Student: How can a small helical binder grip the side of a β-sheet, where the backbone's hydrogen-bonding groups are mostly taken?

Tutor: It has to rely on side chains, fitting nonpolar surfaces together and finding partners for polar groups. This target, a porin family protein from Undibacterium, offers largely hydrophobic strands with some charged residues around them. All structures and outcomes here are computed, and none is measured.

Student: These are the sequences of the target and a 63-residue minibinder.

Target: MLKKVAVALTLVAAFASAQAQSNNAFYAGADIGNTKVDGLDSADKLSYGIFGGYKFNDNVAAELNVRHLAKWNSVNVSQTGLSVLGIVPVSKEFSVYGRLGYNNLSASASSGNTTVTASTSGALYGVGVNFQVNKEVGIRAEYQRPASDTKNFSVGVHYSF

Starting binder: SLENFEIFFDVYDAIYYAAKEDFGDSDDPDEKAFFKLAEEIFGAIGEAAYEKYEEELLKELLQ

This is the structural model for those sequences.
Amino acid sequence: MLKKVAVALTLVAAFASAQAQSNNAFYAGADIGNTKVDGLDSADKLSYGIFGGYKFNDNVAAELNVRHLAKWNSVNVSQTGLSVLGIVPVSKEFSVYGRLGYNNLSASASSGNTTVTASTSGALYGVGVNFQVNKEVGIRAEYQRPASDTKNFSVGVHYSF
Amino acid sequence: SLENFEIFFDVYDAIYYAAKEDFGDSDDPDEKAFFKLAEEIFGAIGEAAYEKYEEELLKELLQ
């Protein structure tokens, strides 16, 4: 439910705001992208989501995300993830990063009056690049494996506070 | 440094070609439009990085 996600994000933002008073280490953002699930023919699907995290230093961040990962006919797939990012700064503006995390993928299918919901959890891997436009705003692109049979390419924008 | 930018471009190219191989031929018009937008944003990141790389290269040539 979007209300539960909104409440969770509100609580994370409140915690982040208390911590952000010290060093602009918190960030929040949104992304859009495409998802492909192996074995679902022609299943390139639009994704969109939001994320928030904490940058411990120039090389390590922790991040939470919620994402609408795909919709195929009557199947909706959502992702909730927790990740650690390893960041390699290239310059003041540019960096590359890797993601290791754990996520839950929740699939809901509806047919007539019947809805079936199933979920699975597992390792989450990604690799991306970041362009920091200024101290607060960055733009990133990431290729991600939410599961061994699932791929996502996304671009996002984030704000540090 | 020029070496650090080589790392960036290697990773950038790997991501781009993986994404294009996996997503570049979608049949859905809306998904094609979103991938094109994502590709344009990704391309803008690459152009910005290349400009900084050229600045660094020019500095080394003028030394």
């Amino acid at each position: 439910m979007l209300k539960k996600v909104a409440v969770a994000l509100t609580l994370v933002a409140a915690f982040a705001s208390a911590q952000a008073q010290s060093n602009n280490a918190f960030y929040a953002g949104a992304d859009i992208g495409n998802t492909k699930v192996d074995g679902l023919d022609s299943a390139d699907k639009l994704s969109y989501g939001i994320f928030g995290g904490y940058k411990f230093n120039d090389n390590v961040a922790a991040e939470l995300n919620v994402r609408h990962l795909a919709k195929w006919n009557s199947v909706n797939v959502s992702q909730t993830g927790l990740s650690v990012l390893g960041i390699v700064p290239v310059s003041k503006e540019f960096s590359v990063y890797g993601r290791l995390g754990y996520n839950n993928l929740s699939a809901s299918a509806s047919s007539g009056n019947t809805t079936v919901t199933a979920s699975t959890s597992g390792a989450l891997y990604g690799v991306g690049v970041n362009f920091q436009v200024n101290k607060e705003v960055g733009i990133r692109a990431e290729y991600q494996r939410p599961a061994s049979d699932t791929k996502n390419f996304s671009v996002g924008v984030h704000y540090s506070f | 440094s020029l070496e650090n930018f080589e790392i960036f471009f290697d990773v950038y190219d790997a991501i781009y070609y993986a994404a294009k191989e996996d997503f570049g031929d979608s049949d859905d018009p809306d998904e094609k439009a979103f991938f094109k937008l994502a590709e344009e944003i990704f391309g803008a990141i690459g152009e910005a990085a290349y400009e900084k790389y050229e600045e660094e290269l020019l500095k080394e040539l003028l030394q």

The starting binder is our reference until something improves on it. What does A19L+I41T do?

Tutor: The design scores far below the reference. Binder Ala19 rests on target Phe153 and binder Ile41 on target Val155, but the mutant has no reliable placement. Leucine may crowd its site, or threonine may be too small and polar; the pair cannot tell us which.

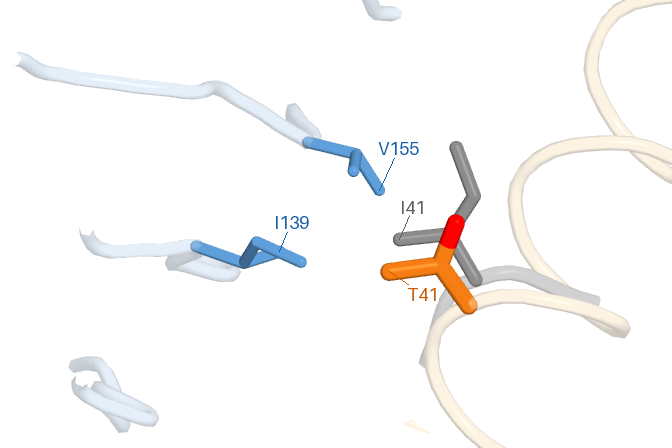
I41T near target Ile139 and Val155, with the old side chain gray, the new one orange and target residues blue. Dashes in these pictures mark polar contacts in a single prediction; the text follows the consensus of the predictions, so the two can differ.

Student: What about K52A, in the second helix?

Tutor: It ranks about the same, so the reference stands. Alanine gives up the lysine's salt bridge to target Glu93 but still touches target Phe94. That charge pair seems to contribute little.

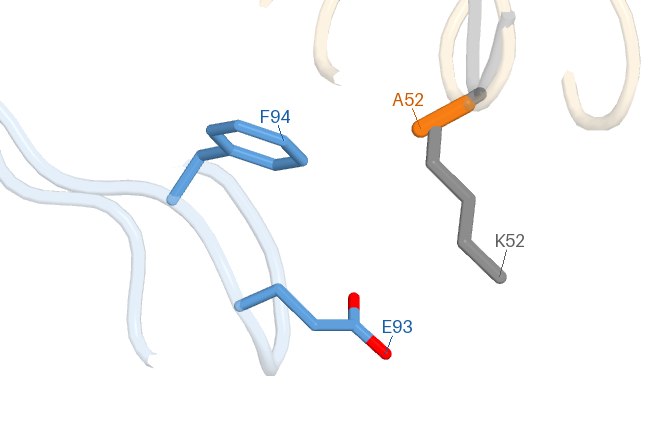
K52A beside target Glu93 and Phe94.

Student: And A49W, one turn earlier?

Tutor: This is predicted to bind much more weakly. Binder Ala49 lies against target Phe94, and with tryptophan there the complex cannot be modelled with confidence. The large indole probably has no room where a methyl group fits.

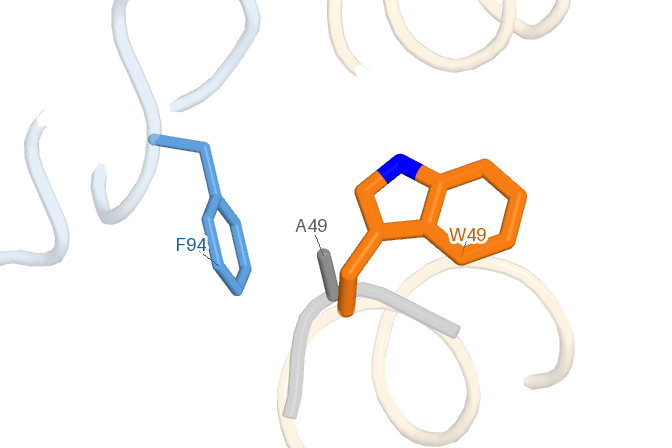
A49W next to target Phe94.

Student: How does I15S+A38N fare?

Tutor: It ranks far worse. Binder Ile15 covers target Val127, Gly128 and Phe153, while binder Ala38 meets target Val155. No dependable binding mode emerges for the mutant. Both mutations put polar groups against a greasy surface, likely a poor trade for their contact with water, though either could be responsible.

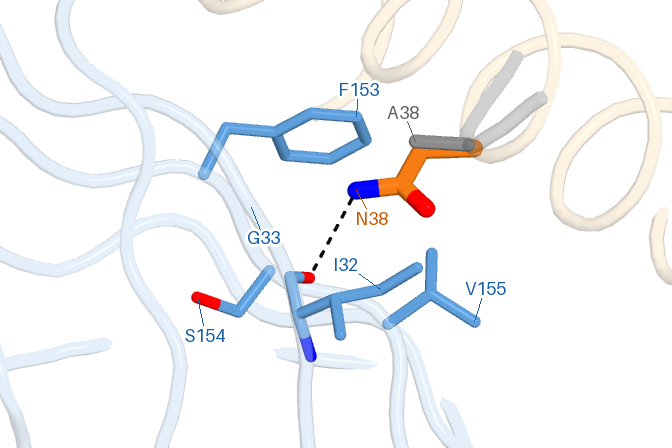
A38N among target Ile32, Gly33, Phe153, Ser154 and Val155.

Student: What happens with D22E+I41F?

Tutor: We expect a weaker binder. Binder Asp22 hydrogen-bonds to target Lys36 and Tyr143 and forms a salt bridge with target Lys151. The longer glutamate pairs with both lysines, but loses those hydrogen bonds and approaches the like charge of target Asp38. Binder Phe41 extends beyond target Val155 to Ile139 and Val157. Disturbed polar geometry or an awkward ring could outweigh the added contacts.

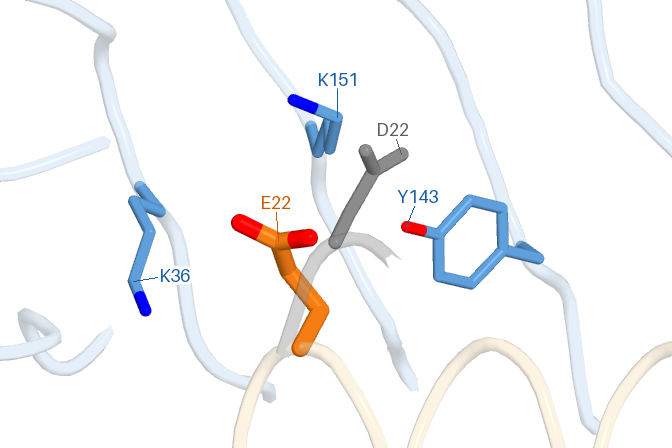
D22E with target Lys36, Tyr143 and Lys151.

Student: And A18M, in the first helix?

Tutor: It scores above the reference and replaces it. Both alanine and methionine contact target Tyr143, so there is no new partner to explain the gain. The longer, flexible side chain plausibly covers more of the ring.

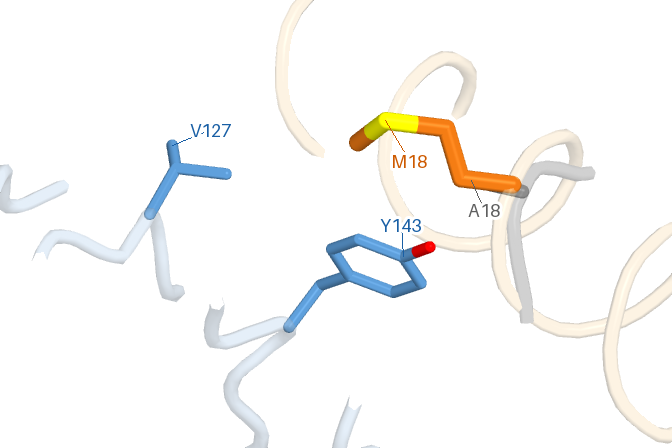
A18M near target Val127 and Tyr143.

Student: With Met18 in place, what does N4R+A48L do?

Tutor: The design is predicted to bind more tightly and becomes the reference. Binder Arg4 keeps the asparagine's contact with target Val90 and adds a hydrogen bond to the backbone of target Pro89. Binder Leu48 meets target Phe94 and Phe131, as alanine does. A like-charge approach between binder Glu31 and target Asp44 also disappears. Neither mutation can claim the credit alone.

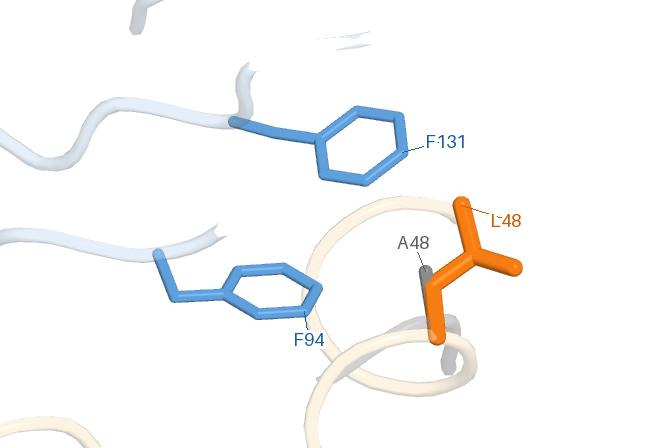
A48L beside target Phe94 and Phe131.

Student: What is the effect of F8L?

Tutor: It ranks far worse. Binder Phe8 spans target Val90, Phe94, Ser95, Val96 and Val129. Leucine loses only Ser95 from that group, and binder Glu31 again nears target Asp44. Those changes seem small for such a drop, so I infer that the broad, flat ring fills this site better than a branched chain.

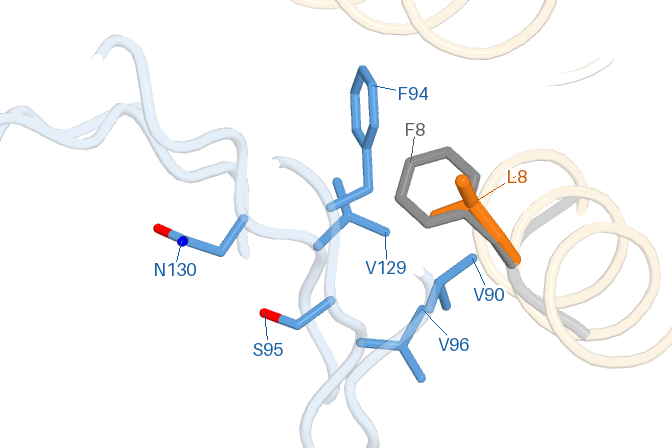
F8L among target Val90, Phe94, Ser95, Val96 and Val129.

Student: How about F42M+L48A, which restores alanine at 48?

Tutor: This is expected to be a stronger binder, and both mutations carry forward. In the outgoing reference, binder Phe42 touches only target Ala141; methionine also reaches target Phe153. Binder Ala48 retains the leucine's partners. Meanwhile, binder Val11 and Tyr12 gain target Val129, and binder Ile15 gains target Tyr143. The helices may be settling more closely, though we cannot divide the effect between the mutations.

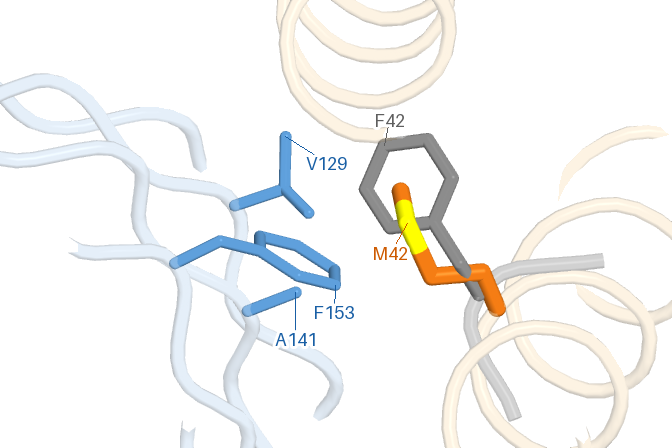
F42M with target Val129, Ala141 and Phe153.

Student: What comes of F5Y+I7L?

Tutor: The design scores level with the reference, which stays. Binder Tyr5 keeps the phenylalanine's contacts with target Val90 and Ser91 and adds a hydrogen bond to that serine. Binder Leu7 reaches target Val88 and Val96, where isoleucine has no consistent partner. These extra contacts bring no net gain.

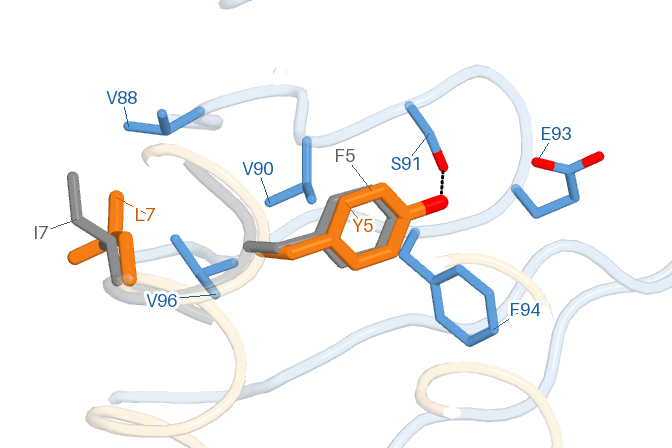
F5Y+I7L near target Val88, Val90, Ser91 and Val96.

Student: And F5N+E31R?

Tutor: Predicted binding is much weaker. Binder Asn5 only grazes target Val90, giving up most of the ring's contact. Binder Arg31 removes the like-charge pairing with target Asp44, but loses the glutamate's hydrogen bond to the backbone of target Lys45 and lies against target Asn34 instead. Either loss might matter.

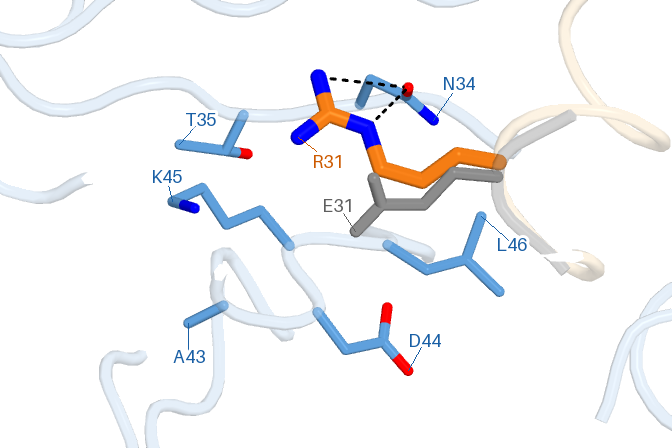
E31R near target Asn34, Asp44 and Lys45.

Student: Where does F35L+I45A rank?

Tutor: About even with the reference, so it is not adopted. Binder Leu35 still meets target Phe153. Shortening binder Ile45 leaves only a glancing contact with target Phe94 and Phe131, and binder Ala48 loses both rings. Small gains elsewhere, such as binder Ile15 reaching target Val129, may compensate.

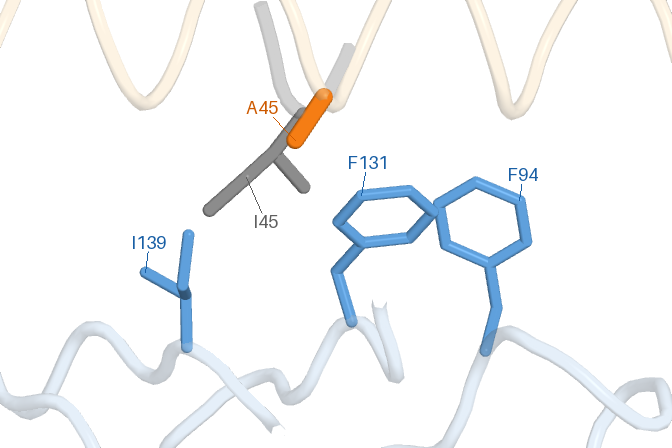
I45A beside target Phe94, Phe131 and Ile139.

Student: What does A19E+A48L give?

Tutor: It scores below the reference. Binder Glu19 still faces target Phe153, and binder Leu48 still meets target Phe94 and Phe131. A carboxylate against a nonpolar ring is a plausible cost. However, leucine at 48 also undoes part of an earlier improving pair, so the glutamate may not be the only cause.

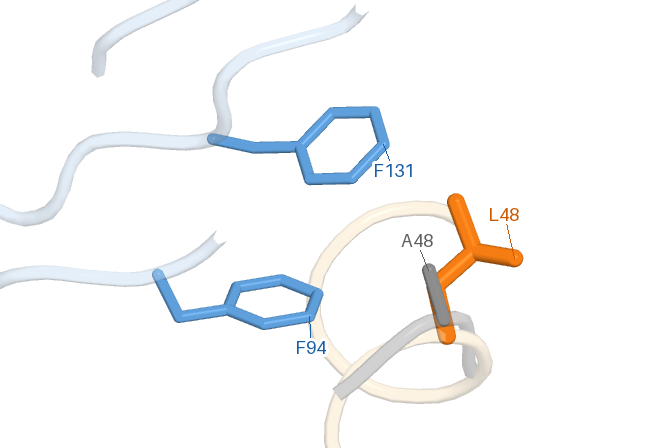
A48L against target Phe94 and Phe131.

Student: And Y12M+A19V?

Tutor: Predicted binding is essentially unchanged, and we keep the reference. Binder Met12 takes over the tyrosine's contact with target Val129, and binder Val19 stays on target Phe153, although binder Asp22 loses its salt bridge to target Lys151. In this combination, position 19 accepts a somewhat larger nonpolar side chain.

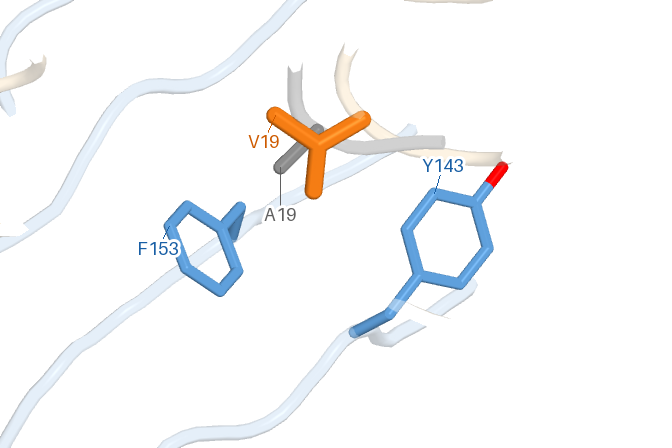
A19V near target Tyr143 and Phe153.

Student: What about F23H+D30W?

Tutor: The design ranks far worse. Binder Phe23 bridges two target stretches, Asn34 to Lys36 and Lys151 to Phe153. The smaller, more polar histidine holds only the first. Binder Trp30 loses the aspartate's contact with target Leu46 and finds no lasting replacement. I suspect the broken bridge, but the mutations are not separated.

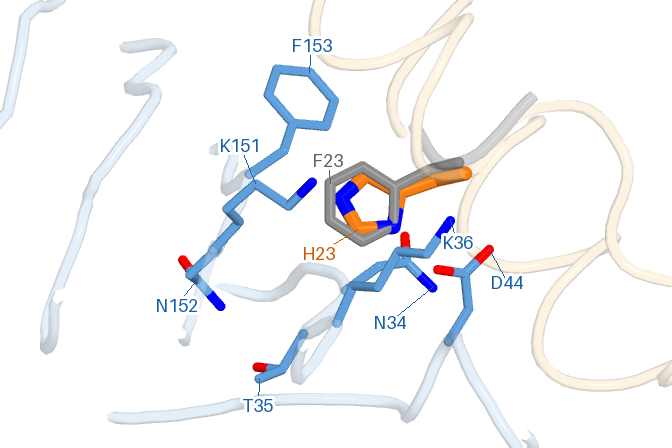
F23H with target Asn34, Thr35, Lys36, Lys151, Asn152 and Phe153.

Student: How does F5Y do on its own?

Tutor: It scores about the same as the reference. The hydrogen bond to target Ser91 forms again, while binder Glu31 loses its bond to the backbone of target Lys45. The hydroxyl may merely exchange water for serine. Since F5Y+I7L also ties, I7L appears to add little alongside it.

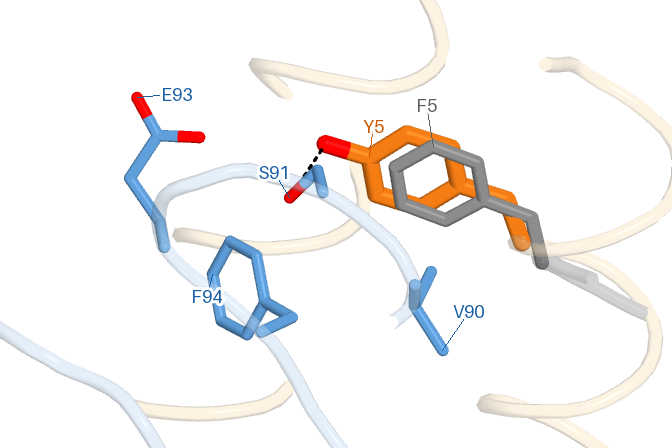
F5Y beside target Val90, Ser91, Glu93 and Phe94.

Student: Which design is best overall?

Tutor: The one carrying N4R+A18M+F42M, with position 48 back at alanine. It ranks far better than the starting binder, and its interface is predicted with confidence.

Final binder: SLERFEIFFDVYDAIYYMAKEDFGDSDDPDEKAFFKLAEEIMGAIGEAAYEKYEEELLKELLQ

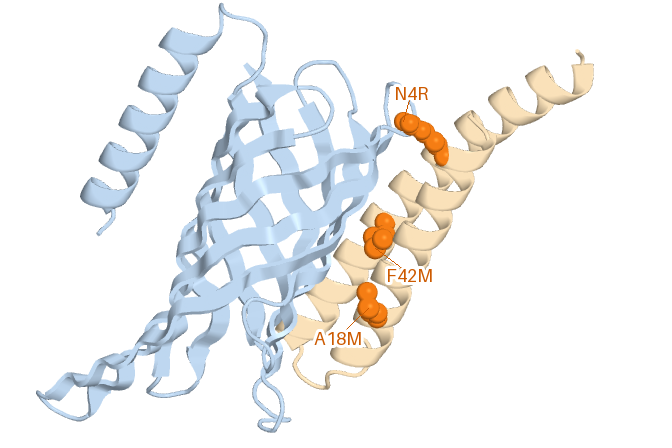
The final complex, with the target pale blue, the binder pale orange and side chains that differ from the start as orange spheres.

Student: So what does this target want from a binder?

Tutor: The predictions favor a close nonpolar fit along its strands. The clearest single-mutation evidence supports binder Phe8 in the patch around target Phe94 and Val96, binder Met18 on target Tyr143, and a small residue such as alanine at binder position 49.

Paired mutations suggest keeping a ring at binder position 5, Phe23 as a bridge, and nonpolar residues at 15, 19, 38 and 41 around target Phe153 and Val155. They also support binder Met42 on target Ala141 and Phe153, with Arg4 and Asp22 making hydrogen bonds at opposite ends of the first helix. Binder positions 12, 35, 45 and 52 look more forgiving.

The models argue against tryptophan at 49, leucine at 8 and, less certainly, polar groups on the hydrophobic strands. They also give little reward for an added hydrogen bond to target Ser91 or a salt bridge to target Glu93.